# Nanobody substitutions against an HTH MerR-type domain-containing protein

The starting design was a 116-residue nanobody modelled against an HTH MerR-type domain-containing protein from Micrococcales.

Target sequence: MLLPEVHVDEPVTISVAAELLGITVDTIRYYEKEGIAPAPGRGPDGWRRYDTAALTWLAGTLMLRGTGMSVQEMREYAAAYRAGADDAERLALLEEHHAAVLERQAEVQRHLAALERKIAAYRQAIATTSSSAQPAARTR

Starting nanobody: EVQLQASGGGLVQAGGSLRLSCAASRSIFRYLNMGWYRQAPGKQRELVASITNRGSTNYPDSVKGRFAISRDNAENTVYLQMNSLKPEDTAVYYCNTSLNGYLEFWGQGTQVTVSS

Numbering is sequential along each chain, not by an antibody scheme. CDR1 lay against the target's Val8, Val12 and a helix bearing Val16, Glu19 and Leu20. CDR2 made polar contacts with target loop residues His7 and Asp9. CDR3 spanned a largely nonpolar surface including the target's Pro4, Val6, Leu21, Ala59 and Leu62.

All structures and effects on binding were computed from predicted interfaces, not measured. Each round was compared with the reference, the best design up to then.

## Round 1: I28V, L99I, N100A

With I28V in CDR1 and L99I and N100A in CDR3, computed binding went up. Val28 kept isoleucine's contacts with the target's Glu19 and Leu20, while Ile99 retained target Val6 but lost Leu20. Ala100 gave up asparagine's hydrogen bond to the target's Glu5 backbone, and binder Tyr102 moved from target Pro4 toward Met63. No substitution could be credited individually, and all three entered the reference.

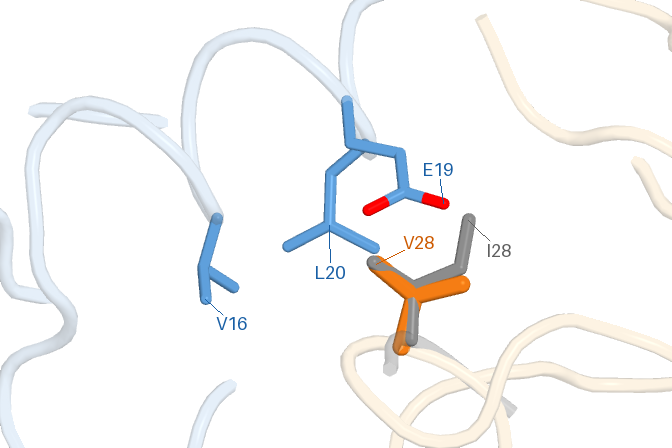
I28V near Val16, Glu19 and Leu20, with the old side chain gray, the new one orange and target residues blue. These views use one predicted model apiece and draw its polar contacts as dashes; a bond that most other predictions lack is treated as absent in the text.

## Round 2: S98T

The CDR3 substitution S98T strengthened the modelled interaction and was carried forward. Neither serine nor threonine engaged the target consistently, although framework Val2 gained contact with target Leu20. The effect was probably indirect, perhaps because branched threonine steadied the base of the loop.

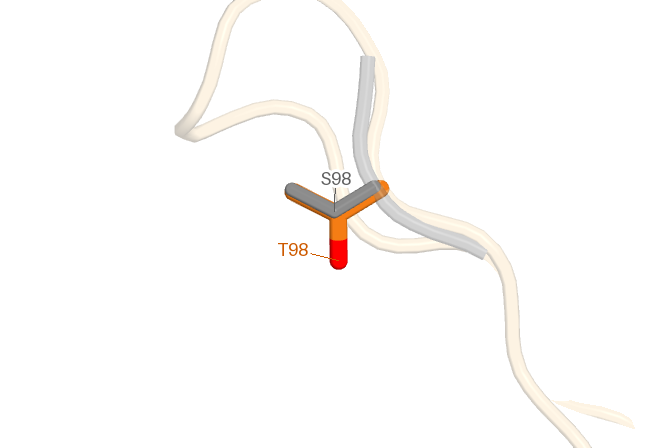
S98T, with no target residue close enough to draw.

## Round 3: S27I, V28I

Combining S27I and V28I in CDR1 sent computed binding sharply down, and the complex could not be placed reliably. Ser27 had hydrogen-bonded to the target's Glu19, which an isoleucine side chain cannot do, and Ile28 added bulk where valine had met Glu19 and Leu20. Either could have been responsible.

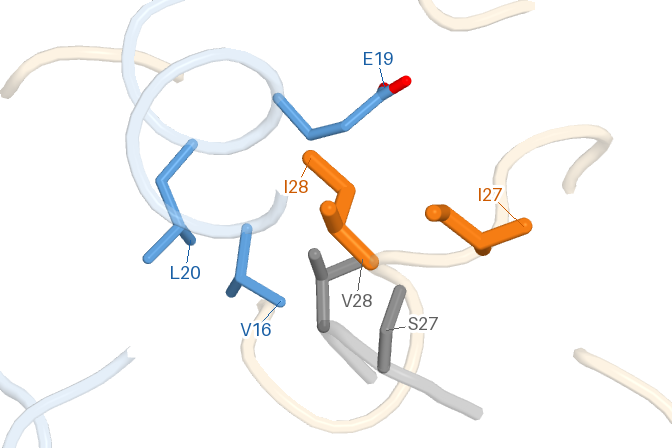
S27I and V28I beside target Val16, Glu19 and Leu20.

## Round 4: V28I, L32W, F105T

A variant with V28I and L32W in CDR1 and F105T in CDR3 ranked far lower, without a dependable binding mode. Val28 had rested on target Leu20 and Leu32 had grazed it, so enlarging both may have crowded that spot. Threonine also removed the ring that had covered target Gly22.

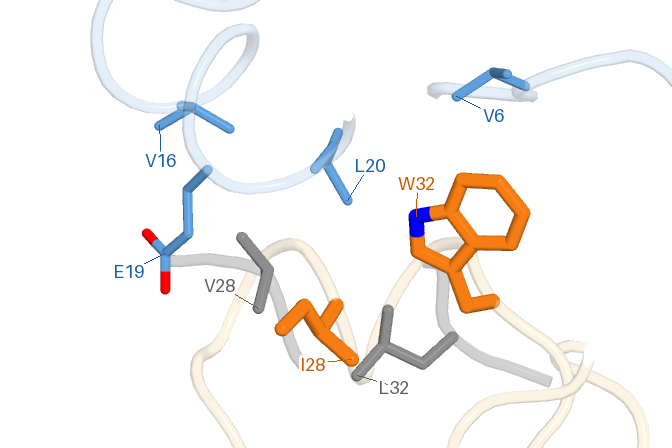
L32W and V28I, laid onto the reference pose, near target Val6, Glu19 and Leu20.

## Round 5: Y31T

On its own, Y31T in CDR1 made the modelled interaction much weaker and left the docking uncertain. Tyr31 had bridged the target's Val8, Val12 and Leu20. Threonine was probably too short and too polar to cover this hydrophobic patch.

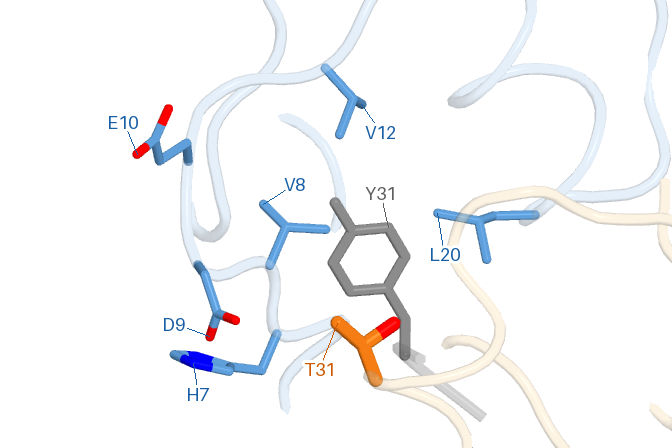
Y31T, laid onto the reference pose, near target Val8, Val12 and Leu20.

## Round 6: V28Y, R30Y, A100W

V28Y and R30Y in CDR1, with A100W in CDR3, were expected to hurt badly, and no credible arrangement emerged. Large rings replaced Val28, against target Glu19 and Leu20, and Ala100, which had only skimmed Leu3, Pro4, Val6 and Ala59. Crowding was plausible at either site. Arg30 had made only marginal contact with target Asp9.

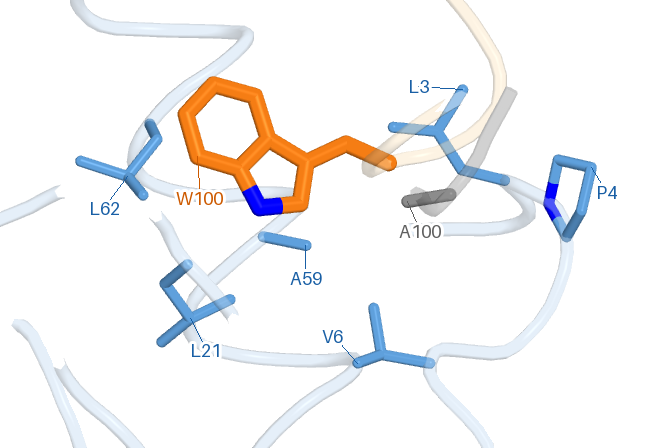
A100W among target Leu3, Pro4, Val6 and Ala59.

## Round 7: R30M, G101L

Computed binding went down with R30M in CDR1 and G101L in CDR3. Methionine lost arginine's charge and its faint contact with target Asp9, while leucine, like glycine, only brushed target Pro4. Binder Val2 left target Leu20, and binder Tyr102 exchanged its hydrogen bond to the Met63 backbone for one to Gly60. The added hydrophobic groups apparently found nothing to bury against.

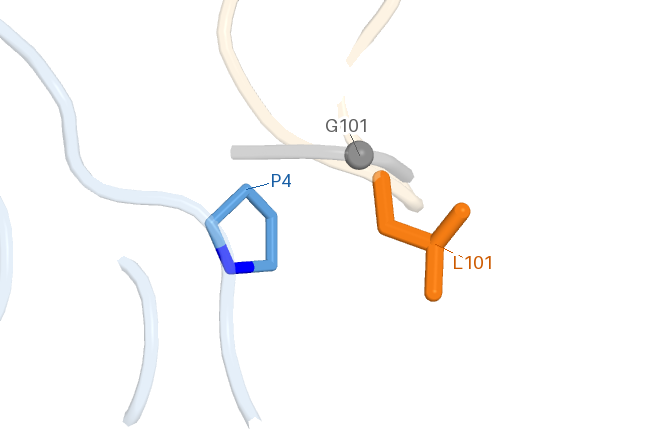
G101L next to target Pro4.

## Round 8: L32V, Y102K, F105L

L32V in CDR1, together with Y102K and F105L in CDR3, ranked far below the reference and gave no trustworthy complex. Tyr102 had lain against the target's Leu3, Ala59 and Met63, a nonpolar site likely to disfavor charged lysine. The other substitutions trimmed side chains near target Leu20 and Gly22, so the cause was not isolated.

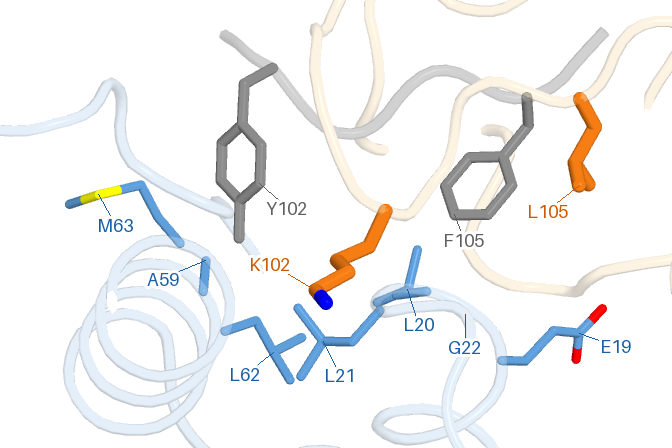
Y102K and F105L, laid onto the reference pose, near target Gly22, Ala59 and Met63.

## Round 9: A100V

The single CDR3 substitution A100V greatly weakened the modelled interaction, leaving the nanobody's placement unresolved. Alanine had made only glancing contact with the target's Leu3, Pro4, Val6 and Ala59. Those light contacts evidently did not signal room to fill, and valine's branching next to the backbone may have distorted the loop.

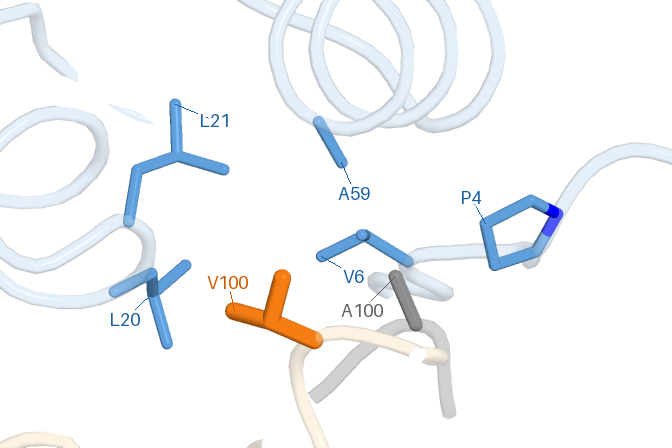
A100V near target Pro4, Val6 and Ala59.

## Round 10: Y31W, Y102R, L103N

Y31W in CDR1 with Y102R and L103N in CDR3 lowered computed binding steeply, and no well-defined complex remained. Tryptophan enlarged the ring facing target Val8, Val12 and Leu20. Arginine put charge where tyrosine had met target Leu3, Ala59 and Met63, and asparagine put an amide where leucine had met Leu21. The polar replacements seemed ill suited, but their effects were inseparable from tryptophan's.

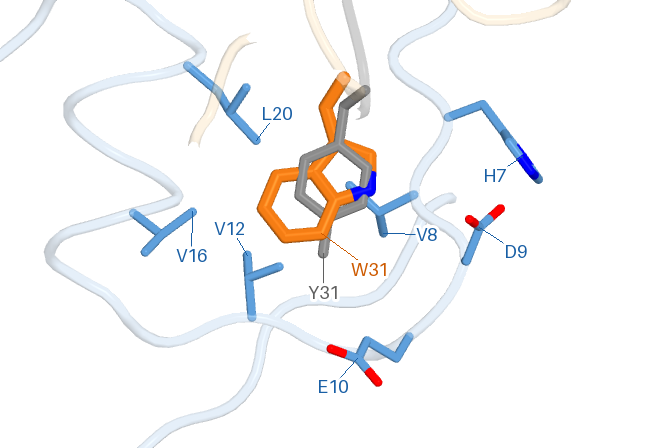
Y31W near target Val8, Val12, Val16 and Leu20.

## Round 11: L103I

Replacing CDR3 Leu103 with its isomer, L103I, was expected to hurt substantially. Isoleucine did not sustain the contact with target Leu21, and the nanobody changed position. Binder Ile99 gained target Leu20 and Leu21, but framework Val2 and Ser25 lost their hydrogen bonds to target Glu19. Shape, beyond hydrophobicity, appeared to matter.

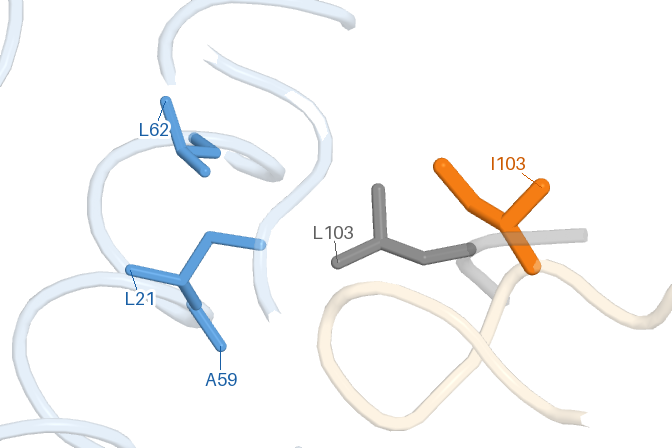
L103I beside target Leu21, Ala59 and Leu62.

## Round 12: L103M

L103M, at the same CDR3 position, also ranked far lower. Methionine made only slight contact with target Leu21, and the displaced nanobody again lost the framework hydrogen bonds to Glu19, despite a new one from binder Asn53 to the target's His7 backbone. Leucine's forked tip seemed to fit where neither an earlier branch nor a flexible chain did.

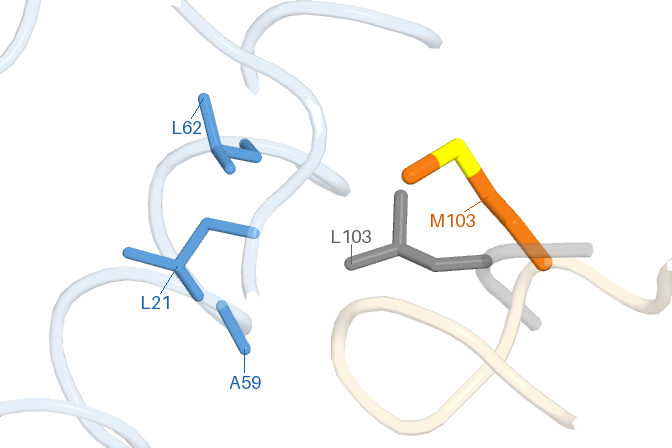
L103M beside target Leu21, Ala59 and Leu62.

## Round 13: G101F, L103S

The modelled interaction became far weaker with G101F and L103S in CDR3, and the docking was unreliable. Small, polar serine removed the leucine that had met target Leu21, while phenylalanine replaced a flexible glycine near target Pro4. Given the preceding rounds, losing Leu103 could have sufficed.

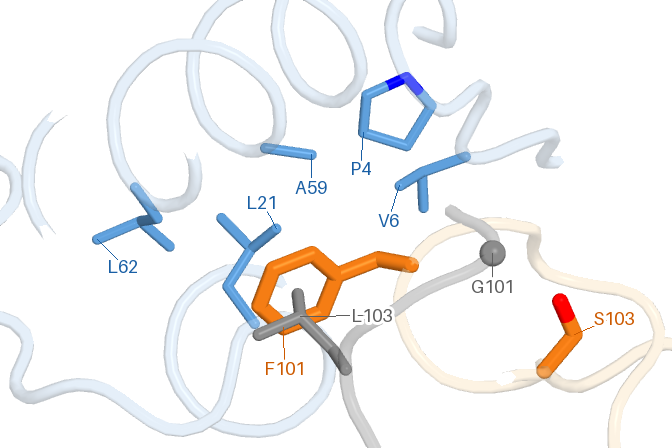
G101F and L103S near target Pro4, Leu21 and Leu62.

## Round 14: Y31L, Y102F

Y31L in CDR1 and Y102F in CDR3 raised computed binding, and the pair joined the reference. Leu31 kept the target's Val8 and Leu20 but not Val12. Phe102 gave up tyrosine's hydrogen bonds to the backbone of target Ala59 and Met63, yet stayed against those residues and Leu3 and added Leu62, which binder Leu103 now also reached. Nonpolar packing may have outweighed the lost bonds, although neither substitution was tested alone.

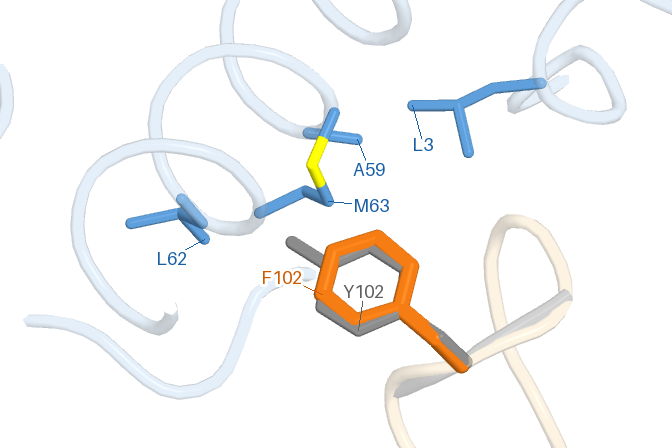
Y102F among target Leu3, Ala59, Leu62 and Met63.

## Round 15: L31Y, A100F, F102Y

Restoring the tyrosines with L31Y and F102Y while adding A100F in CDR3 drove computed binding far down. Phe100 made extensive contact, including target Val6, Leu21, Leu55 and Ala59, and Tyr31 regained target Val12. However, Tyr102 recovered its hydrogen bonds while losing target Leu3 and Leu62, and binder Val2 left target Leu20. The added ring may have displaced its neighbors, though the reversions probably contributed too.

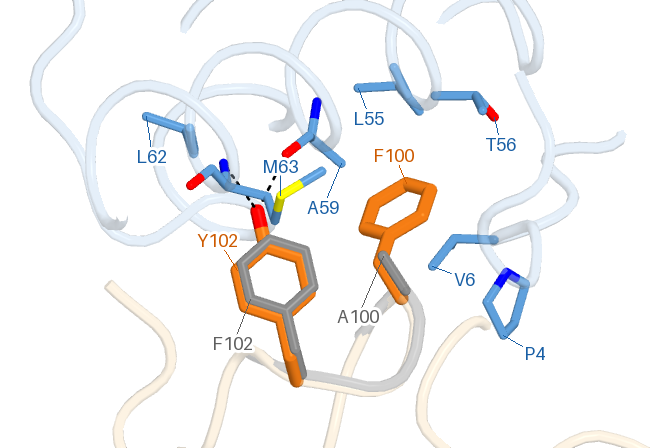
A100F and F102Y near target Val6, Leu55, Ala59 and Met63.

## Round 16: F105I

F105I in CDR3 weakened the modelled interaction. Isoleucine did not maintain phenylalanine's contact with target Gly22. Binder Glu1 also left Gly22, binder Val2 lost its backbone hydrogen bond to Glu19, and binder Leu103 left Leu62. A flat ring probably suited the exposed backbone at glycine better than a branched chain.

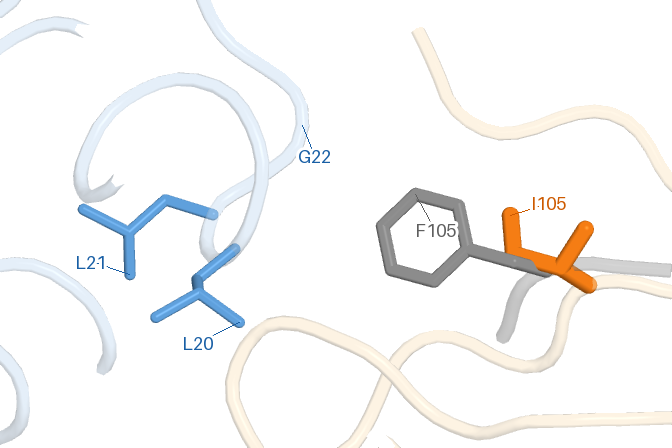
F105I near target Leu20, Leu21 and Gly22.

## Round 17: V28I

Tested alone, the CDR1 reversion V28I ranked far lower. Isoleucine still touched the target's Glu19 and Leu20, but the nanobody settled differently, and framework Glu1 and Val2 lost their hold on target Glu19, Leu20 and Gly22. New contacts from binder Arg54, Ile99 and Ala100 did not compensate. One extra methylene appeared too much for this arrangement, and may have contributed in rounds 3 and 4.

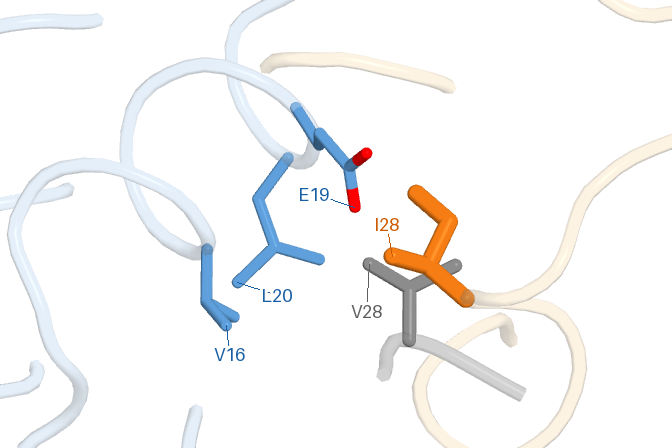
V28I against target Val16, Glu19 and Leu20.

## Round 18: S27W, A100V, L103W

S27W in CDR1 with A100V and L103W in CDR3 was expected to hurt severely, and no convincing complex was obtained. The variant removed the serine hydroxyl bonded to target Glu19, repeated the unfavorable valine at binder position 100, and put a bulky ring where leucine had fitted target Leu21 and Leu62.

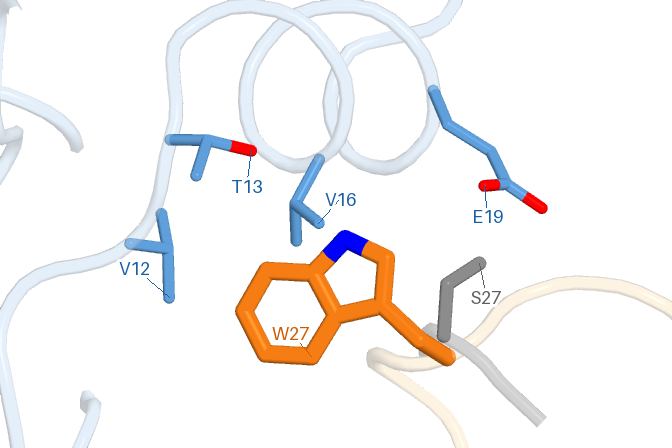
S27W, laid onto the reference pose, near target Val16 and Glu19.

## The final design

The round 14 design was the best overall, carrying I28V, Y31L, S98T, L99I, N100A and Y102F. It ranked far higher than the start, with a moderately confident predicted interface.

Final nanobody: EVQLQASGGGLVQAGGSLRLSCAASRSVFRLLNMGWYRQAPGKQRELVASITNRGSTNYPDSVKGRFAISRDNAENTVYLQMNSLKPEDTAVYYCNTTIAGFLEFWGQGTQVTVSS

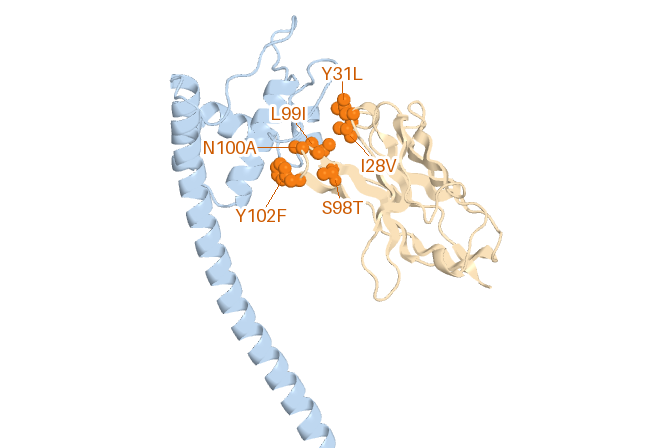
The final complex, with the target pale blue, the binder pale orange and side chains differing from the start as orange spheres.

## What the target wants from a binder

The predictions favored closely fitted nonpolar side chains. In CDR1, these were a compact Val28 against the target's Glu19 and Leu20, and Leu31, long enough to span Val8 and Leu20. In CDR3, Ile99 met target Val6 and Leu20, Phe102 lay among Leu3, Ala59, Leu62 and Met63, Leu103 fitted Leu21 and Leu62, and the Phe105 ring covered Gly22. Small Ala100 and the noncontacting Thr98 were also preferred.

Polar contacts flanked this core. Binder Ser25, Ser27 and the Val2 backbone hydrogen-bonded to target Glu19, and binder Arg54 formed a salt bridge with Asp9. Several lower-ranked variants lost the Val2 contacts while gaining others, so more contact did not guarantee better computed binding.

Single substitutions argued against isoleucine at binder positions 28, 103 and 105, methionine at 103, threonine at 31 and valine at 100. Charge at 102, large rings at 100 and replacement of Ser27 or Gly101 also looked unfavorable, although that evidence came only from combined substitutions.